# Designing a minibinder against a Rhodococcus STAS domain-containing protein

Target sequence: MTTVTQRKVTSLWVTRSDQPPLCRTSSGADFSTERISSALVRVAVAGELDMRNAPALCSYAGARLHTSSRVVLDLSDVDFFGSAGLTVFEELDTLARRRSSRWALVGGRAVNRLLRVLGEPVYAHATLDSAIHALRAPI

Starting binder sequence: SEEEKKEIEKYLEEIEELIDPDDPFDVRYLEKLKELYESGEVPPETLLIFLPEEKRIAELIKEYKKKQKKKKKGGKKNN

Co-folded model of the target and the binder:
Amino acid sequence: MTTVTQRKVTSLWVTRSDQPPLCRTSSGADFSTERISSALVRVAVAGELDMRNAPALCSYAGARLHTSSRVVLDLSDVDFFGSAGLTVFEELDTLARRRSSRWALVGGRAVNRLLRVLGEPVYAHATLDSAIHALRAPI
Amino acid sequence: SEEEKKEIEKYLEEIEELIDPDDPFDVRYLEKLKELYESGEVPPETLLIFLPEEKRIAELIKEYKKKQKKKKKGGKKNN
């Protein structure tokens, strides 16, 4: 397994179009990218999303939204979701508006608990398929 | 600074008073906040940016739980 650090997608490892998803570890969380289609990528987070790593996730997911018109942020494997994680949603909203792109959230137990008490400011899809469907639907 | 650390510790004490000690999610949430402070991994100024929001969230969770109990008692009370 070749670990590709950094947000850059390099064609080096990677001389083939079906290359493994990029992975990044950031202070208690693992980020990964999986291409769903030419215009849609999944950014998945596992572990603990908090003050240590929310800025890194902003950069990581933001870079994918810059290079793809549609991003699913998948938090279903997140075991802890601190309020610093909300800044990621704000950043993605800002970038999506600026670039006429879209993003959708796949929730999980930790993030949904927080979203519920906040009045559900972001729609959390229960499954990846639901989020993908929403992003492929015409505006 | 020592004033920043004192302020952080005050927020953590206030949050501890707000959480439900019988709720494993609340307990883990508080433990994580304490770990972030004690480990030194997060600069004090960053903690002070987020801890007021964490306290507000703890207050909202407590209010949410009161509403659940009040709805049950409200049914008895309003009868």

Nothing here was tested at the bench: all structures and effects on binding are computed predictions.

## Binder helix 3 and the side facing target R113

Q: Would D26E/L60F disrupt binding to the target?

A: Yes, predicted binding is weaker, so the starting design remains the reference. In the binder's helix 2, E26 keeps the salt bridge that D26 makes with target R113. In helix 3, L60 only grazes target V117 and L118, whereas the larger F60 rests against L118. Elsewhere, binder E54 stops packing against target S83. These contacts do not clearly explain the decline, and either substitution could be responsible.

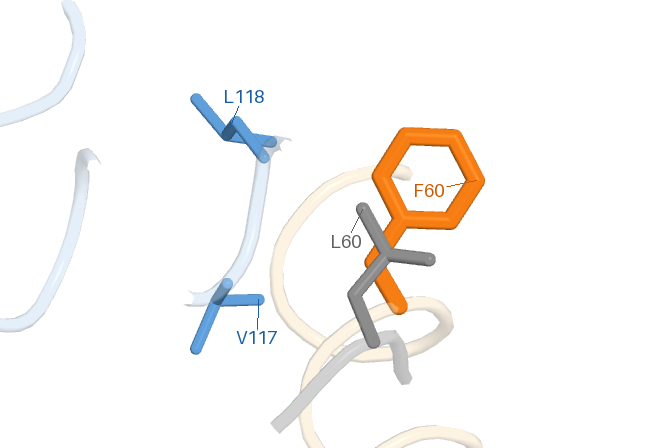
L60F beside target V117 and L118, with the old side chain in gray, the new one in orange and target residues in blue. The close-ups each come from a single predicted structure, whose polar contacts are dashed; the text counts only contacts that most of the models share.

Q: Is the D23E/F50L mutant an improvement or a regression?

A: A large predicted regression, and it is dropped. In the reference, the binder's loop residue D23 forms a salt bridge with target R113, and F50 in helix 3 lies against target M51, A84 and T87. The mutant cannot be placed on the target with confidence. Glutamate preserves the charge at 23, while leucine gives up a broad aromatic ring, which makes F50L the likelier suspect, though this pair cannot prove it.

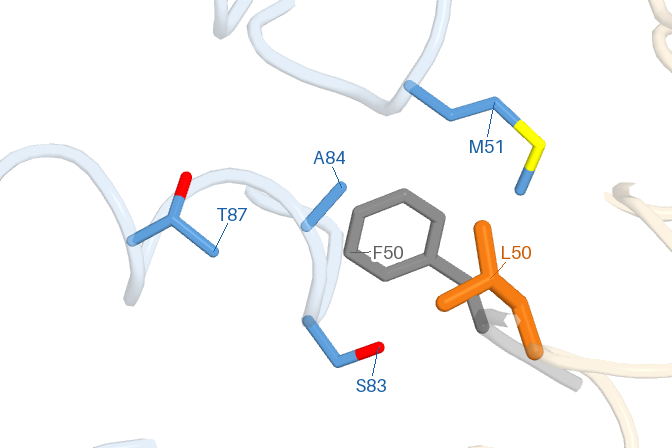
F50L with target M51, S83, A84 and T87.

Q: Does F50L/L60F improve binding, or is it a liability?

A: It is predicted to be a severe liability, and the reference stands. Again no reliable complex emerges, so there is no telling what replaces the contacts of binder F50 with target M51, A84 and T87, or the light touch of binder L60 on target V117 and L118. L60F still allowed a bound arrangement when paired with D26E, so suspicion of F50L grows.

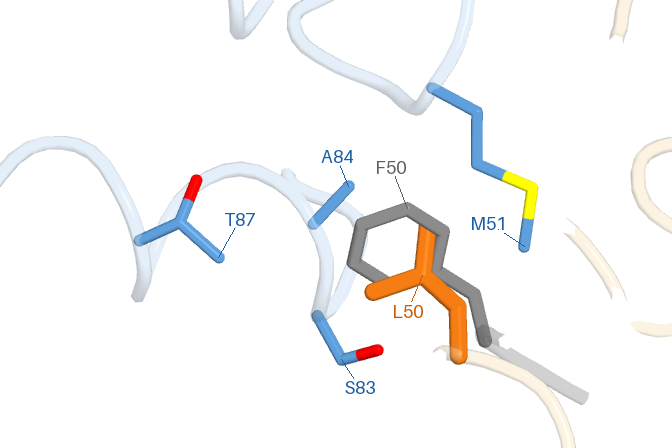
F50L shown against target M51, S83, A84 and T87.

## Target R52, E48 and their surroundings

Q: Would E41R disrupt binding?

A: Yes, modelled binding suffers, and the substitution is not kept. E41, in a binder loop, packs against target R52 and forms a salt bridge with it. Arginine removes that pairing and puts a positive charge near another positive charge. Lost attraction, perhaps with added repulsion, is the likely cost.

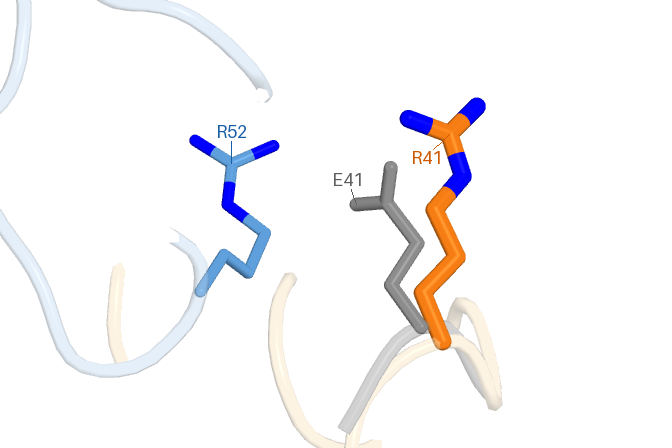
E41R next to target R52.

Q: How does L33N/E54A compare with the reference: improvement or regression?

A: An improvement in predicted binding, and this mutant becomes the reference. Position 33 in the binder's helix 2 only brushes target M51, whether it is leucine or asparagine. In helix 3, E54 packs against target S83 and hydrogen-bonds to it, backbone included, whereas A54 hardly reaches it.

The surroundings adjust too. Binder K32 gains a salt bridge with target D50, and binder L51 settles against target M51. Binder Y29, E41 and I57 stop packing against target F80, R52 and L114, respectively. Burying a charged glutamate may cost more than its hydrogen bonds repay, but the gain cannot be assigned to either substitution alone.

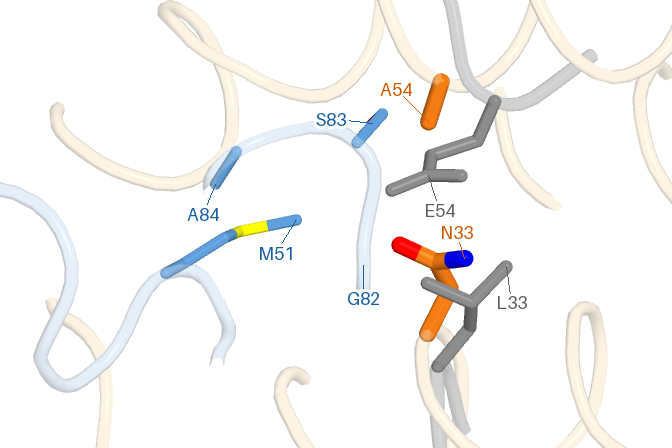
E54A and L33N with target M51, G82, S83 and A84.

Q: Does E41K/Y64F help binding, or is it a liability?

A: The model finds it a liability, so it is set aside. Binder K41 loses the glutamate's salt bridge with target R52 and finds no lasting partner. Farther along helix 3, F64 keeps the tyrosine's contact with target V117 and adds R116, while binder L51 slips off target M51. The missing salt bridge is a plausible cause, in line with E41R, although Y64F may contribute.

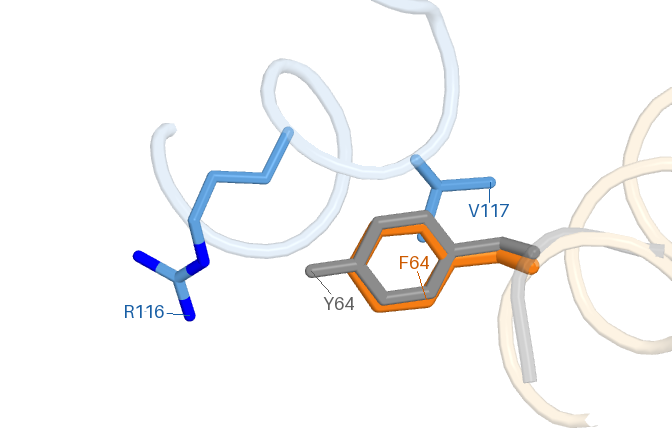
Y64F beside target R116 and V117.

Q: Would R28K disrupt binding?

A: Yes, binding is expected to weaken, and R28 stays. This helix 2 arginine forms a salt bridge with target E48 and lies against target F80. Lysine keeps the F80 contact but not the salt bridge, and binder K32 also loses its pairing with target D50. Positive charge alone appears insufficient: arginine's longer reach and broad guanidinium group probably suit E48 better.

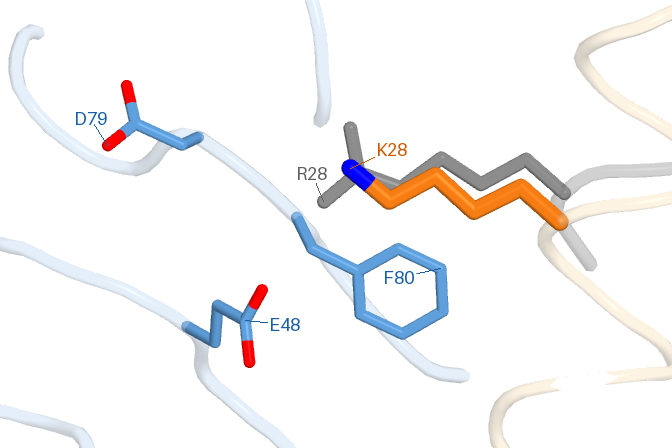
R28K with target E48, D79 and F80.

Q: Is E41R/L51F a step forward or a step back?

A: A long step back in the prediction, and neither substitution is retained. In the reference, binder E41 pairs with target R52, and binder L51 in helix 3 packs against target M51. The mutant has no dependable placement. E41R was already unfavorable alone, and the bulkier phenylalanine may add crowding near M51.

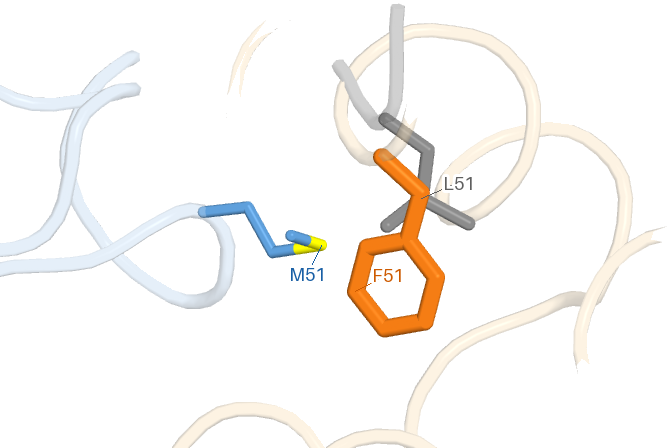
L51F next to target M51.

Q: Does R28A/E41Y improve binding, or work against it?

A: It is predicted to work strongly against it, and the reference is unchanged. Binder A28 is too short to bridge to target E48 and only skims F80, both of which R28 engages. Binder Y41 gives up the salt bridge with target R52 and makes no persistent contact. Removing charge pairs at both positions probably explains the size of the drop.

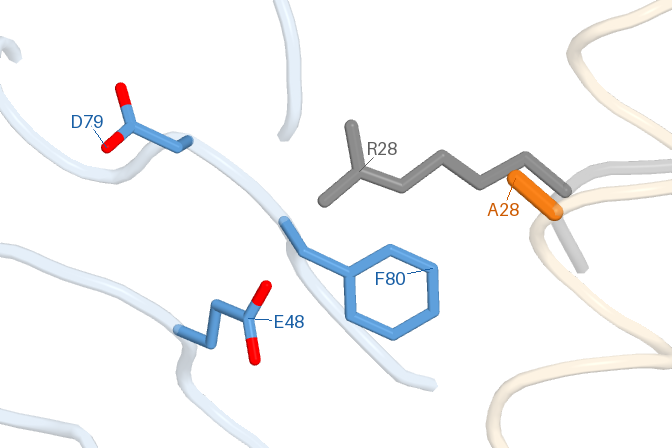
R28A with target E48, D79 and F80.

## Around target S83 and M51

Q: Would E53L disrupt binding?

A: No, it enhances predicted binding and joins the reference. E53, in the binder's helix 3, lies at the fringe of target S83 and L86, while L53 packs against S83. Binder Y29 gains a hydrogen bond to S83, and binder F50 gains packing against target P55 and T87, although binder L51 leaves target M51. This substitution stands alone, so it earns the credit. A nonpolar side chain probably suits this uncharged surface better than a carboxylate that must shed water to approach it.

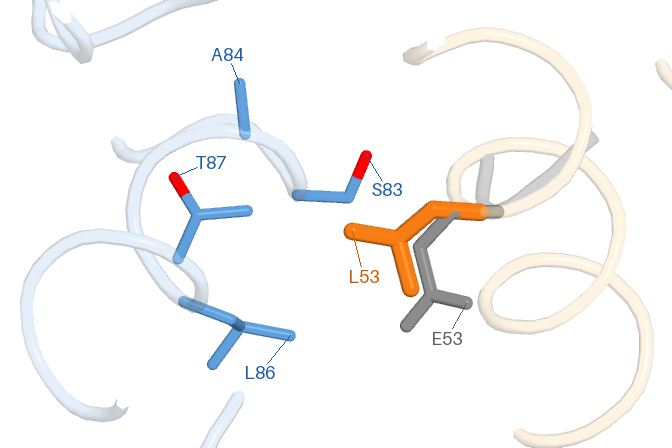
E53L with target S83, A84, L86 and T87.

Q: In terms of binding, is Y29S/L36I an improvement or a regression?

A: A computed improvement, and both helix 2 substitutions are carried forward. Binder Y29 packs against target S83 and hydrogen-bonds to it, whereas the small S29 merely grazes target F80. Binder I36 keeps the leucine's contacts with target M51 and R52 but not D50. Binder V42 now reaches target R52 and binder L51 returns to target M51, while the salt bridge from binder K32 to target D50 disappears. The binder may seat better around M51, but the contacts offer no clear explanation, and neither substitution is isolated.

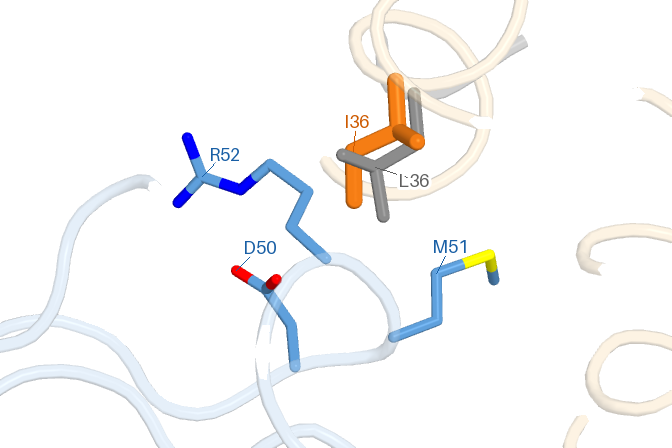
L36I beside target D50, M51 and R52.

## Binder helix 3 and the neighboring loop

Q: Does F50N/L51P strengthen binding, or is it a liability?

A: It is a major liability in the model and is discarded. In the reference, binder F50 covers target M51, P55, A84 and T87, and binder L51 also presses against M51. No trustworthy complex is found for the mutant. Asparagine is small and polar for this largely nonpolar patch, and proline tends to break a helix, so either could be enough.

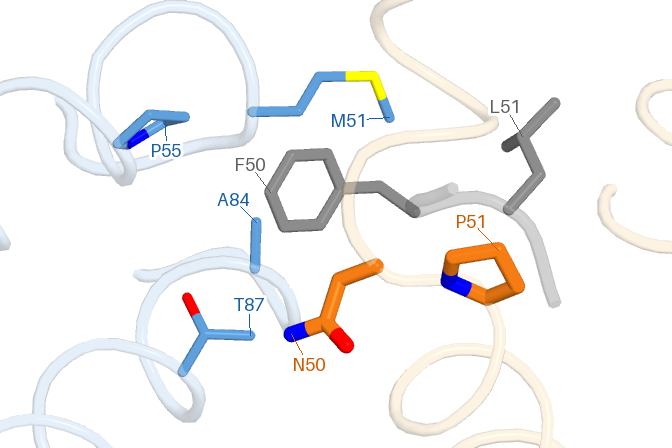
F50N and L51P, laid onto the earlier design's pose, with target M51, P55, A84 and T87.

Q: Would E41Y/A54S disrupt binding?

A: Yes, predicted binding is badly disrupted, and the reference stays. By now binder E41 packs against target R52 without a salt bridge, and binder A54 sits just within reach of target S83. The mutant's position on the target is uncertain. Those modest contacts do not explain so large a loss, though the other mutant containing E41Y also fared very poorly.

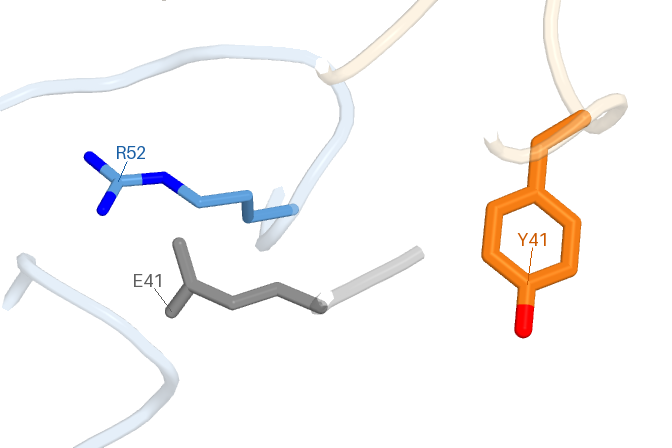
E41Y, laid onto the earlier design's pose, near target R52.

Q: Is F50I/A54L an improvement or a regression relative to the reference?

A: A steep predicted regression, so it goes no further. Binder I50 keeps target M51 and A84 but loses P55 and T87. Binder L54 packs against target M51, S83 and A84, far beyond the reach of alanine. Binder N33 and I61 pick up target M51 and L114, respectively, while binder V42, L51 and L53 lose their packing against target R52, M51 and S83. The new contacts seem unable to make up for the missing ring, and the leucine may also push its neighbors out of place.

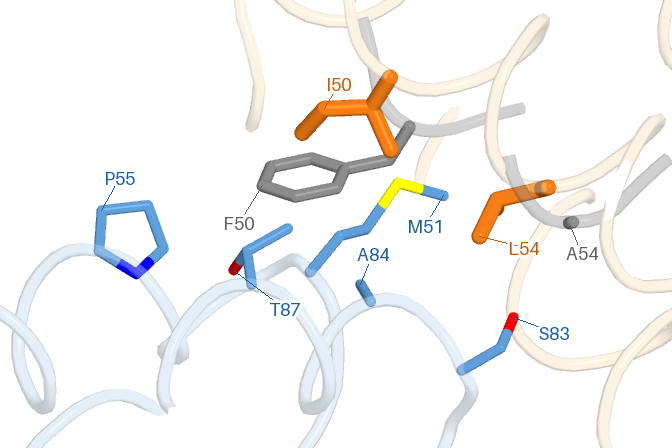
F50I and A54L with target M51, P55, S83, A84 and T87.

Q: Does F50Y improve binding, or is it a liability?

A: Neither; it is predicted to be neutral, and F50 is kept. Tyrosine covers the same target residues as phenylalanine: M51, P55, A84 and T87. This supports the idea that the patch needs an aromatic ring, with the added hydroxyl tolerated but bringing no evident benefit.

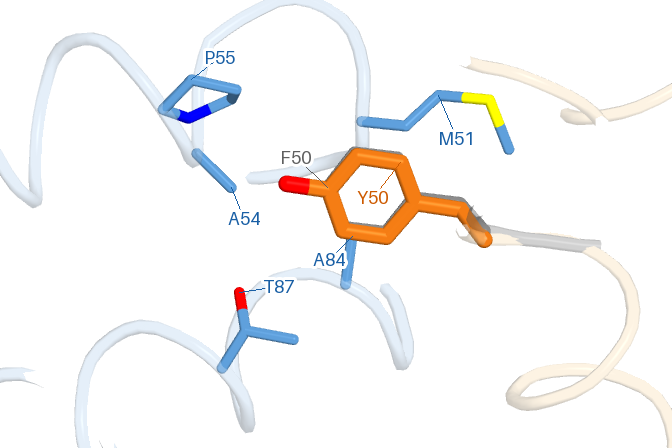
F50Y with the target's M51, A54, P55, A84 and T87.

## The flanks and center of the interface

Q: Would F25Y/T46V disrupt binding?

A: No, modelled binding looks undisturbed, but with no gain the reference remains. In helix 2, binder Y25 packs against target R113 as F25 does, and adds a hydrogen bond to target R109. In helix 3, V46 loses the threonine's faint contact with target M51. Binder S29 also comes to rest on target F80. The new hydrogen bond may be worth little because water competes for it, or the two substitutions may offset each other.

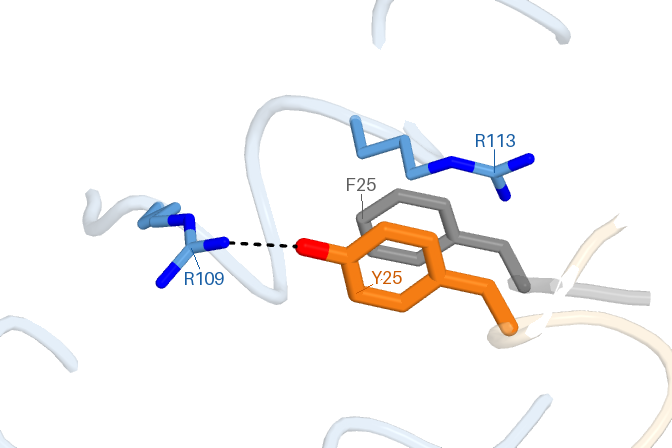
F25Y beside target R109 and R113.

Q: Is E41K/Y64H better or worse than the reference?

A: Neither; it performs on par in the prediction and is not adopted. Binder K41 loses the glutamate's packing against target R52, while binder H64 holds on to target V117 as the tyrosine does. E41K was part of a weaker mutant earlier, when the reference had a salt bridge to R52. The present reference has none to lose, which may explain the tolerance, although the partner substitution also differs.

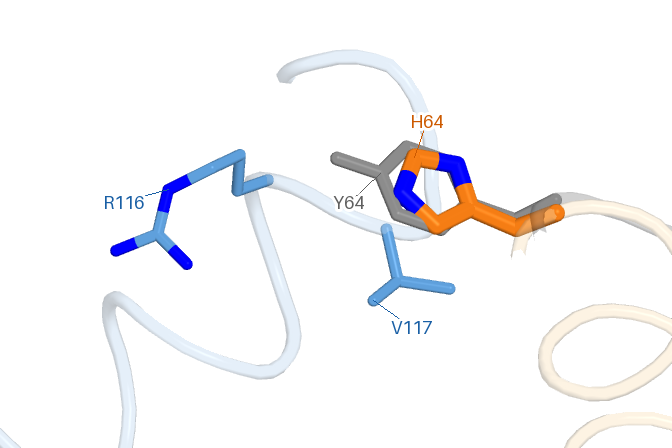
Y64H beside target R116 and V117.

Q: Does F50S improve binding, or is it a liability?

A: It is expected to be a severe liability, and F50 stays. With serine replacing the ring that spans target M51, P55, A84 and T87, the model cannot settle on a bound arrangement. Nothing else changes, so this mutant shows directly how much the design depends on position 50. A small polar side chain presumably leaves the patch uncovered.

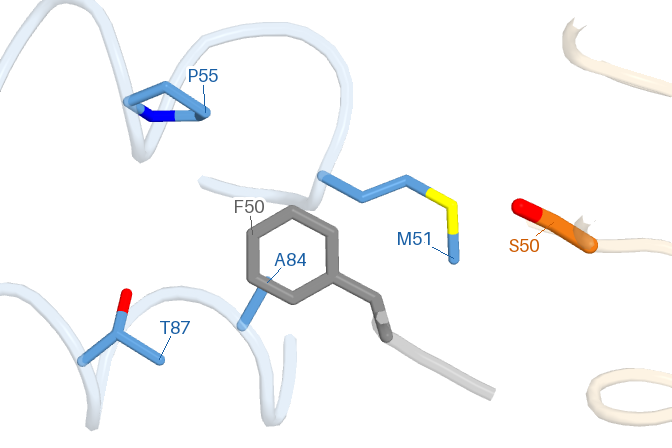
F50S, laid onto the earlier design's pose, with target M51, P55, A84 and T87.

Q: Would I36T disrupt binding?

A: No, predicted binding is about the same, and the reference keeps I36. Binder T36 still packs against target M51 but no longer against R52. Meanwhile, binder S29 meets target F80 and binder K32 regains its salt bridge with target D50. These changes may balance out, with threonine's similar branched shape preserving the M51 contact.

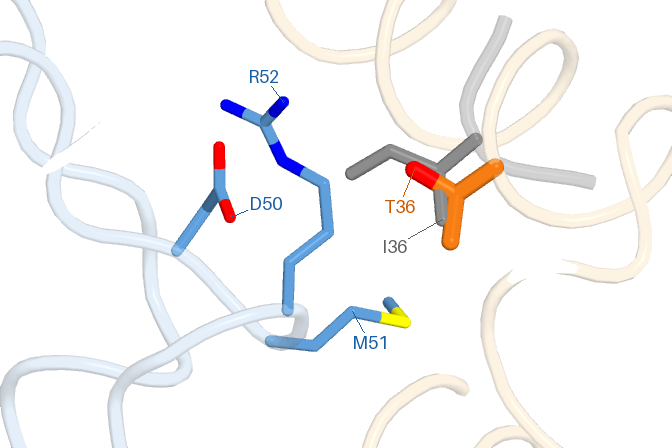
I36T with target D50, M51 and R52.

## What the predictions favor

The best design carries Y29S/L33N/L36I/E53L/E54A. Its modelled interface is confident, and it is predicted to bind far better than the starting design.

Final binder sequence: SEEEKKEIEKYLEEIEELIDPDDPFDVRSLEKNKEIYESGEVPPETLLIFLPLAKRIAELIKEYKKKQKKKKKGGKKNN

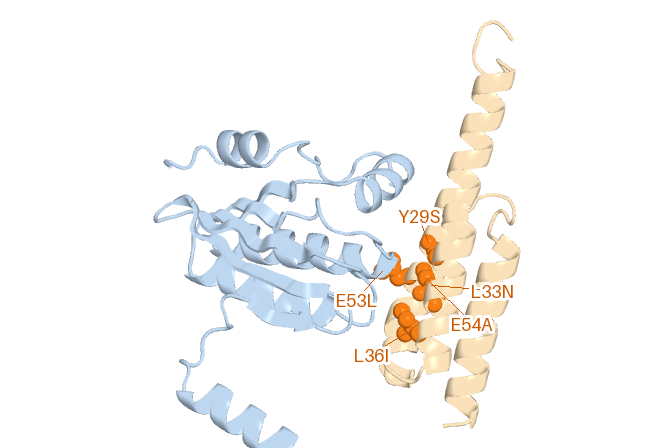
The final complex, with the target in pale blue, the binder in pale orange and side chains that differ from the start as orange spheres.

Above all, the predictions favor an aromatic ring, phenylalanine or tyrosine, at binder position 50, covering target M51, P55, A84 and T87. Every mutant with leucine, isoleucine, asparagine or serine there fares far worse, though only serine is tested alone. Binder I36, V42, L47 and L51 add nonpolar packing around target M51, and threonine is tolerated at 36.

Near target S83, the predictions favor leucine over glutamate at binder position 53. The small S29 and A54 also belong to the best design, though each arrives with a second substitution. Binder I57, L60, I61 and Y64 extend the contact over target L86, V117 and L118, and binder F25 lies against target R113.

Among the charged positions, the predictions favor arginine at binder 28, which joins binder K32 in pairing with target E48 and packing against F80. Glutamate is the safest choice at binder 41, facing target R52. They argue against shortening R28, placing arginine or tyrosine at 41, or putting phenylalanine or proline at 51, although most of that evidence comes from paired substitutions. They also give no reason to pursue extra hydrogen bonds or bulk at the expense of the aromatic packing at position 50.